# Side-chain edits in a minibinder against GDP-mannose pyrophosphatase

The target was a GDP-mannose pyrophosphatase from Spirochaetota, possibly a single domain of it. Its site comprised a helical face bearing Leu90, Lys93, Arg94, Leu97 and Glu98, flanked by loops including Glu83–Asp87 and Ser135–His139.

Target sequence: MKDKNKIWDIRSKKQILKKKIFSVNEMDCYLPSKNINNVFYSLDLYDWVNIFAINENNDAILVRQHRIGSNVVTIEVPAGAIEHNEDPKLAAKRELLEETGYSTDEIELIKKIRVNPAIQSNFCYFFLARNCKPSLEVHFDETEEIELVMEPIESVFEKIWDDYIDNSLALMAVLLAKEKILNSEDFKKFCR

The binder, 63 residues long, met this site through helices 1 and 3.

Starting sequence: SIAEQMRKFAEIMIKEYSDYYGLSKEELKELLPEALKIKEEKGNMTFSQLVDVYMKLIGKAAQ

The two are predicted to dock like this:
Amino acid sequence: MKDKNKIWDIRSKKQILKKKIFSVNEMDCYLPSKNINNVFYSLDLYDWVNIFAINENNDAILVRQHRIGSNVVTIEVPAGAIEHNEDPKLAAKRELLEETGYSTDEIELIKKIRVNPAIQSNFCYFFLARNCKPSLEVHFDETEEIELVMEPIESVFEKIWDDYIDNSLALMAVLLAKEKILNSEDFKKFCR
Amino acid sequence: SIAEQMRKFAEIMIKEYSDYYGLSKEELKELLPEALKIKEEKGNMTFSQLVDVYMKLIGKAAQ
Repeated sequence: MKDKNKIWDIRSKKQILKKKIFSVNEMDCYLPSKNINNVFYSLDLYDWVNIFAINENNDAILVRQHRIGSNVVTIEVPAGAIEHNEDPKLAAKRELLEETGYSTDEIELIKKIRVNPAIQSNFCYFFLARNCKPSLEVHFDETEEIELVMEPIESVFEKIWDDYIDNSLALMAVLLAKEKILNSEDFKKFCR
Repeated sequence: SIAEQMRKFAEIMIKEYSDYYGLSKEELKELLPEALKIKEEKGNMTFSQLVDVYMKLIGKAAQ
């Protein structure tokens, strides 16, 4: 937007709540084009990773877990917060290993995307991880119940329109991975 | 056990990922007993919570 009079001036910003995984800001703002004041709120969160991970049998490595925010059990991709000063690719490898016990050196960033810029300051980094192999036997207790779901990638792609995966970030990871795979060398062999 | 799982997790982290944390492999190895001590002192802890403890120790040491 080239007309700066249509951009809110942030006159003050204060943290009004701080919790372990997020904080809340209150901002006194001014819009020059209309000469009006308003109070806005925003959330600061860690940046996140989401990993579309494929094992040696061409299955997607998915996770099923209870999500307290919506109080539902959902099927998702392996995901987590990027720790302070942690490289996003390293965070993706760490979360994949931590949640599934799988690892790989064939991992690439597909896209960095703002999660919800209307109210959130954070990004999500979407990765495609290929040829994932089991490296760690993972045992869970009652407070961290994660169930692995191995699903052929073709089946996951066909279920995009179902309610199979209805977490927006997980679904984005599936869609981005599908687009990346469709541009593979095998796909190029069928191009006219 | 969680402690055994954590030791194996740390071995993989140190072998494959140490260069990204700004610490030597030996420095990363030395932080693991400290994380396990915190687990002992605080009682029951999930694997994810123990990984979080280790990552916080790494972040502090890398300053």

All structures and binding effects described here were computed, not measured. A script chose the edits, and each trial was built on and compared with the incumbent, the best design so far. Edited residues always belonged to the binder.

## Trial 1: Trp21 and Tyr55

Tryptophan in place of Tyr21 and tyrosine in place of Met55 gave a predicted poorer binder. Tyr21, on helix 1, had hydrogen-bonded to target Glu86 and touched Leu90; Met55, on helix 3, had rested against target Glu83 and Arg94. The bulkier replacements may have crowded these neighbors, but the variant could not be placed reliably.

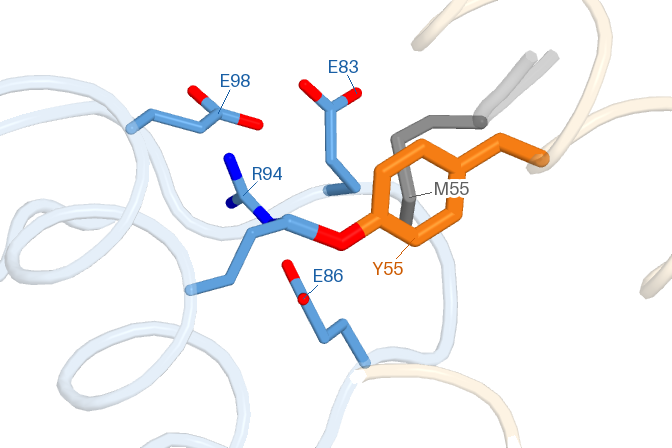
Tyrosine (orange) in place of Met55 (gray), with target Glu83, Glu86 and Arg94 (blue). Here and below, any dashes link polar atoms that lie close in one sampled model; the description keeps to bonds found in a majority of the models.

## Trial 2: Phe17, Phe21 and Ala32

With phenylalanine in place of both Tyr17 and Tyr21, and alanine in place of Leu32, modelled affinity appeared far lower. Tyr17, on helix 1, had lain against target Leu90 and Lys93, whereas Leu32, on helix 2, lacked a consistent partner. No dependable complex emerged; lost hydroxyls or a loosened binder core were possible causes.

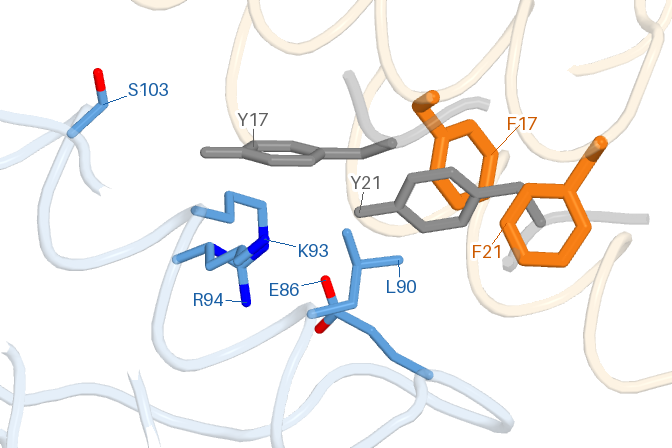
Phenylalanine in place of Tyr17 and Tyr21, overlaid on the incumbent's pose beside target Glu86, Leu90 and Lys93.

## Trial 3: Val12, Met47 and Glu48

Valine in place of Ile12, methionine in place of Phe47 and glutamate in place of Ser48 amounted to a large predicted downgrade. Ile12, on helix 1, had contacted target Leu97 and Ser135. On helix 3, Phe47 had met target Glu98, while Ser48 grazed target Glu98 and Glu144. Reduced packing and repulsion between acids were plausible, although the new arrangement was uncertain.

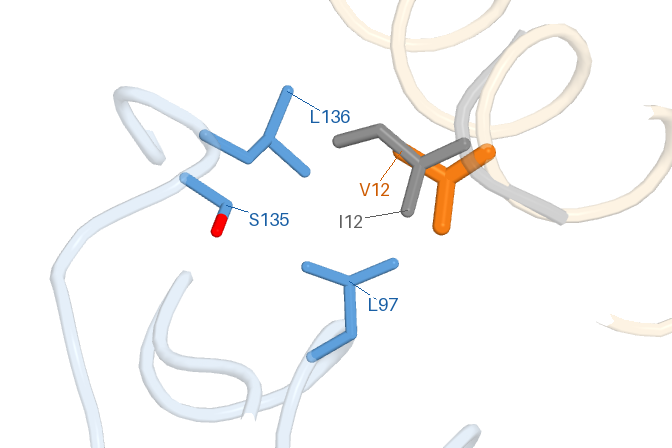
Valine in place of Ile12, overlaid on the incumbent's pose beside target Leu97, Ser135 and Leu136.

## Trial 4: Arg16 and Ala51

Arginine in place of Glu16 and alanine in place of Val51 were predicted to disfavor binding. Glu16, on helix 1, had sat near the similarly charged target Asp105, and Val51, on helix 3, against target Glu98. Any relief of repulsion may have been outweighed by lost packing, but no trustworthy pose was available to check.

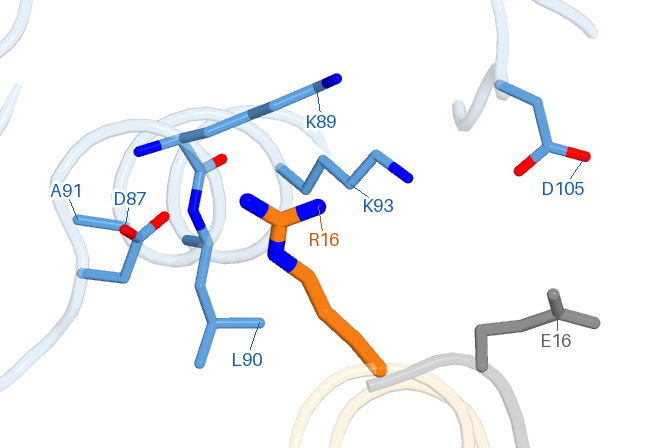
Arginine in place of Glu16, overlaid on the incumbent's pose beside target Lys93 and Asp105.

## Trial 5: Met8 and Asn16

Computed binding with methionine in place of Lys8 and asparagine in place of Glu16 worsened sharply. Both edits removed charges from helix 1, where Lys8 had only brushed target Leu136. The variant's placement was unresolved, and the old contacts did not explain the loss.

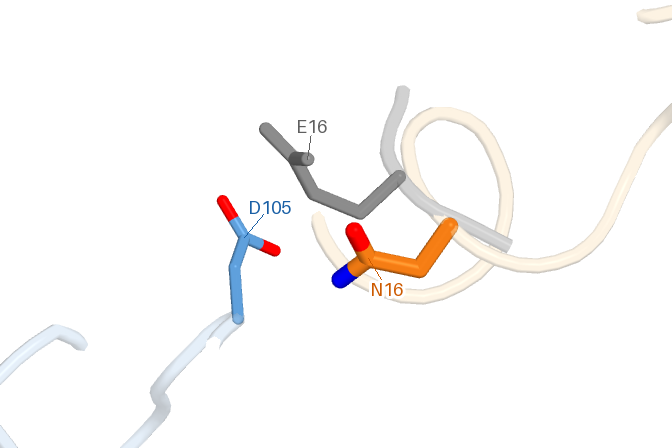
Asparagine in place of Glu16, overlaid on the incumbent's pose beside target Asp105.

## Trial 6: Asp16 and Thr48

With aspartate in place of Glu16 and threonine in place of Ser48, predicted affinity held about steady. Asp16 kept a negative charge near target Asp105, while Thr48 gained packing and hydrogen bonds with target Glu144. These brought no evident benefit, and the starting design remained the incumbent.

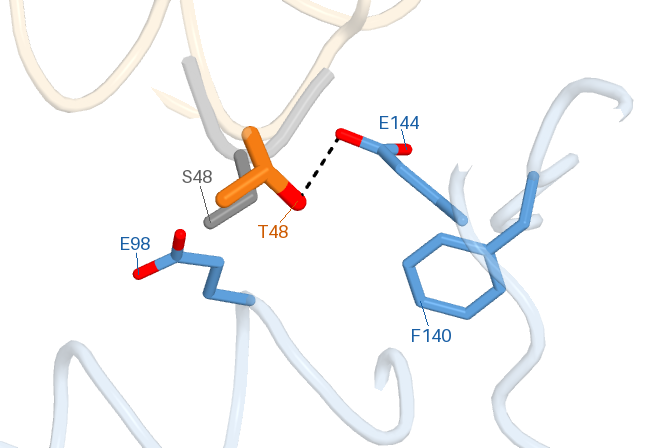
Threonine in place of Ser48, with target Glu98, Phe140 and Glu144.

## Trial 7: Arg5, Phe17 and Phe21

Arginine in place of Gln5, with phenylalanine in place of both Tyr17 and Tyr21, was expected to make a much poorer binder. Gln5, on helix 1, had touched target Val138 and hydrogen-bonded to the His139 backbone. The new contacts were indeterminate, but the paired loss of tyrosine hydroxyls, shared with trial 2, was a possible cause.

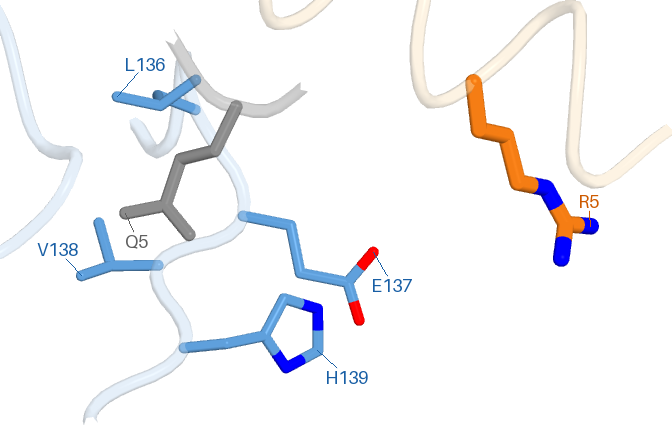
Arginine in place of Gln5, overlaid on the incumbent's pose beside target Leu136–His139.

## Trial 8: Thr13 and Phe21

With threonine in place of Met13 and phenylalanine in place of Tyr21, computed affinity seemed much lower. Met13, on helix 1, had leaned on target Arg94. Threonine is shorter and less suited to helices, but no reliable complex formed in the model, and neither edit could be singled out.

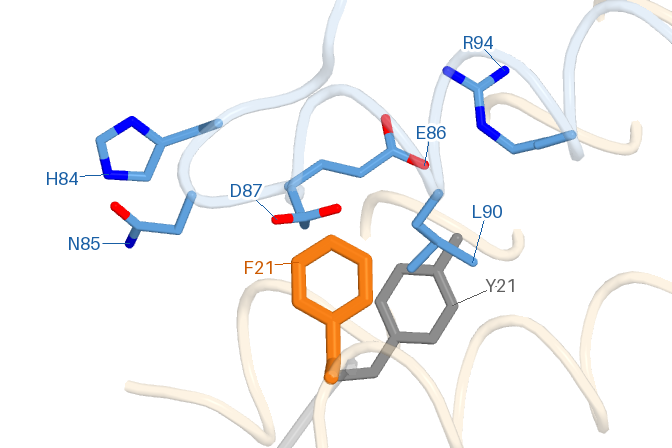
Phenylalanine in place of Tyr21, overlaid on the incumbent's pose beside target Asn85, Glu86 and Leu90.

## Trial 9: Leu17 and Gln20

Leucine in place of Tyr17 and glutamine in place of Tyr20 represented a major downgrade in predicted binding. Both helix 1 rings had covered target Leu90. Removing them together may have exposed this hydrophobic patch, though the variant's position was uncertain.

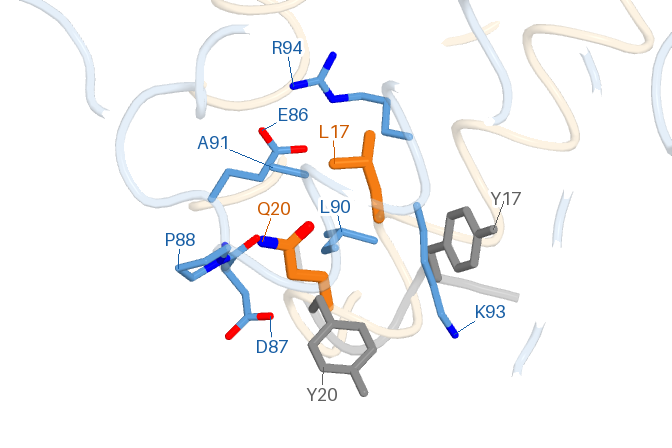
Leucine in place of Tyr17 and glutamine in place of Tyr20, overlaid on the incumbent's pose beside target Leu90 and Lys93.

## Trial 10: Gln8 and His20

Glutamine in place of Lys8 and histidine in place of Tyr20, both in helix 1, favored binding in the prediction. Gln8 still only skimmed target Leu136, and His20 gave up the contact with target Leu90. Binder Asp19 now met that leucine, Tyr17 hydrogen-bonded to the target's Lys93 backbone, and Met13 left target Arg94. The benefit may therefore have been indirect. Both edits were carried forward.

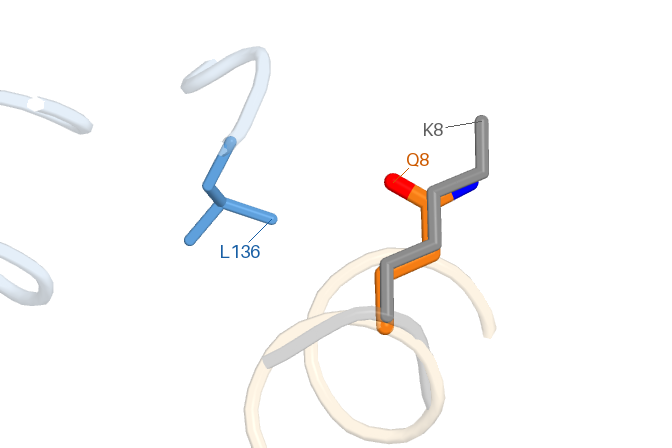
Glutamine in place of Lys8, with target Leu136.

## Trial 11: Ala56 and Ser59

Modelled binding with alanine in place of Lys56 and serine in place of Gly59 worsened greatly. Neither helix 3 residue had engaged the target consistently, and the variant lacked a credible pose, so contacts offered no explanation.

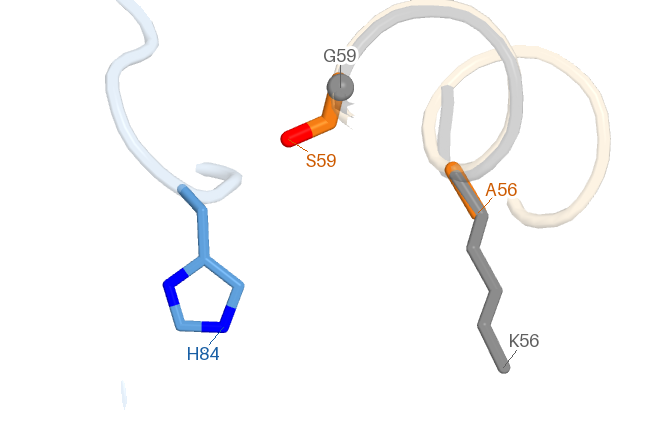
Alanine in place of Lys56 and serine in place of Gly59, overlaid on the incumbent's pose beside target His84.

## Trial 12: Arg5, Pro15 and Phe21

With arginine in place of Gln5, proline in place of Lys15 and phenylalanine in place of Tyr21, predicted affinity went up. The binder shifted, and position 5 moved its hydrogen bond from the backbone of target His139 to that of Glu137, which binder Gln8 also reached. Phe21 traded target Glu86 and Leu90 for Asn85, Met13 met target Arg94 and Leu97, and Tyr17 lost target Lys93.

Position 15 had no regular partner before or after. Proline may have bent helix 1 to accommodate edits that had fared poorly in other combinations. All three entered the incumbent.

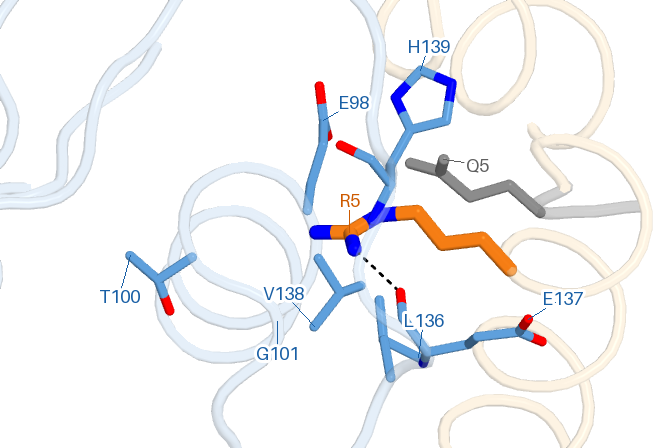
Arginine in place of Gln5, with target Glu98 and Leu136–His139.

## Trial 13: Lys2 and Ile4

Lysine in place of Ile2 and isoleucine in place of Glu4 yielded a far poorer binder in the prediction. Early in helix 1, Ile2 had grazed target His139, and Glu4 had rested on target Glu137 despite their like charges. Both contacts disappeared, as did the hydrogen bond from binder Gln8, suggesting a loosened hold on this loop.

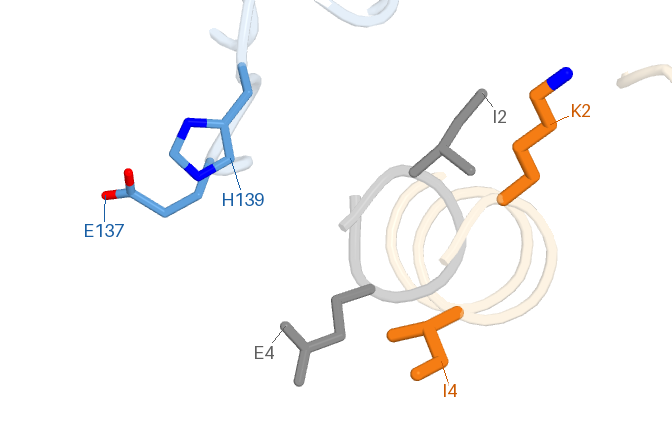
Lysine in place of Ile2 and isoleucine in place of Glu4, with target Glu137 and His139.

## Trial 14: His9 and Ala47

With histidine in place of Phe9 and alanine in place of Phe47, modelled affinity looked far lower. His9, on helix 1, retained target Arg94 and Leu97, but Ala47 lost the ring's packing against target Glu98 and Leu136. The binder moved and gained polar contacts, including a salt bridge from Arg5 to target Glu98. These apparently could not replace the nonpolar surface of the two rings.

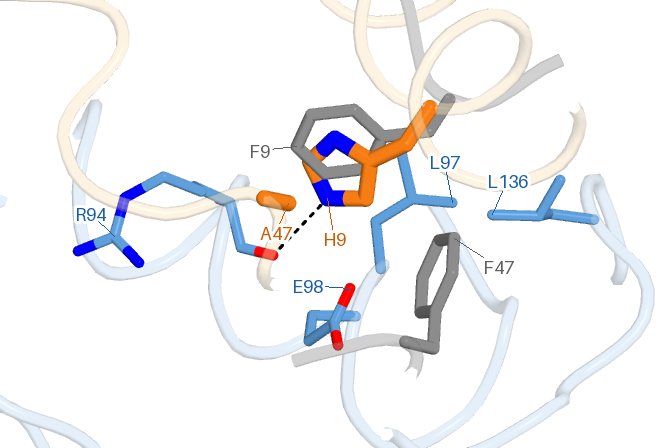
Histidine in place of Phe9 and alanine in place of Phe47, with target Arg94, Leu97, Glu98 and Leu136.

## Trial 15: Pro3 and Ile51

Proline in place of Ala3 and isoleucine in place of Val51 counted as a predicted upgrade. Position 3 remained without a stable target contact, while Ile51 kept target Glu98 but lost Arg94. The contacts did not explain the gain, although proline often suits a helix's first turn. Both edits were retained.

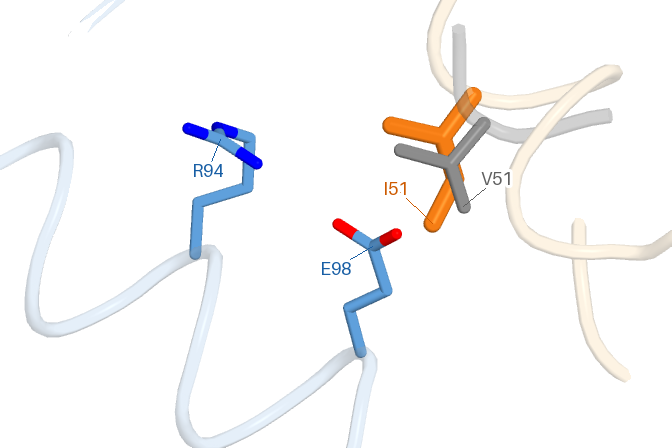
Isoleucine in place of Val51, with target Arg94 and Glu98.

## Trial 16: Ala33 and Ser59

Alanine in place of Pro33 and serine in place of Gly59 had a roughly neutral influence on computed binding. Position 33, on helix 2, stayed disengaged, whereas Ser59 newly touched target His84 and hydrogen-bonded to Asn85. That bond may merely have replaced one to water, and neither edit was kept.

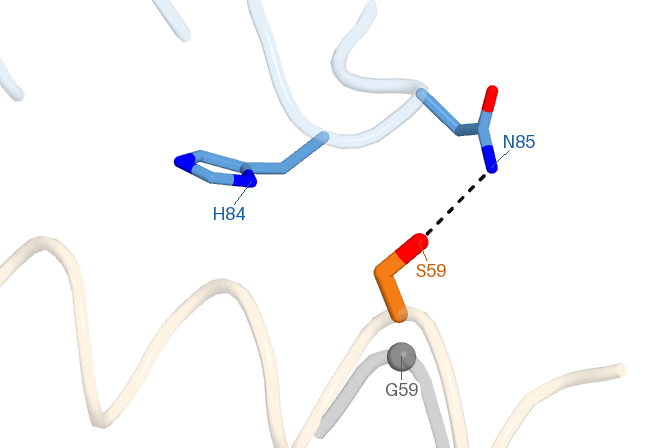
Serine in place of Gly59, with target His84 and Asn85.

## The final design and the target's preferences

The best design came from trial 15 and carried Pro3, Arg5, Gln8, Pro15, His20, Phe21 and Ile51. It was predicted to bind far better than the start, through a confidently modelled interface.

Final sequence: SIPERMRQFAEIMIPEYSDHFGLSKEELKELLPEALKIKEEKGNMTFSQLIDVYMKLIGKAAQ

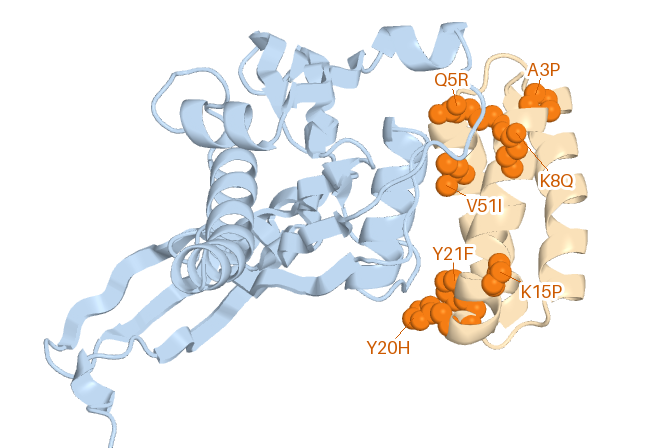
The final complex, with the target pale blue, the binder pale orange and side chains that differ from the start as orange spheres.

Because edits were always combined, preferences at single positions remained inferences. The predictions favored substantial nonpolar side chains at the center: binder Phe9, Ile12 and Met13 around target Leu97, Tyr17 on target Leu90, and Phe47 and Ile51 against target Glu98. At one edge, they favored hydrogen-bond donors, Arg5 and Gln8, facing the target's Glu137 backbone, with binder Ile2 and Glu4 left intact. At the other, the rings of binder His20 and Phe21 met the target's Asn85 loop. An acid suited position 16, where glutamate finally formed a salt bridge with target Lys93 despite nearby Asp105.

The predictions disfavored combinations that shrank the central side chains or made them polar, replaced binder Tyr17, or removed the acid at position 16. Added hydrogen bonds alone were no assurance of better predicted binding.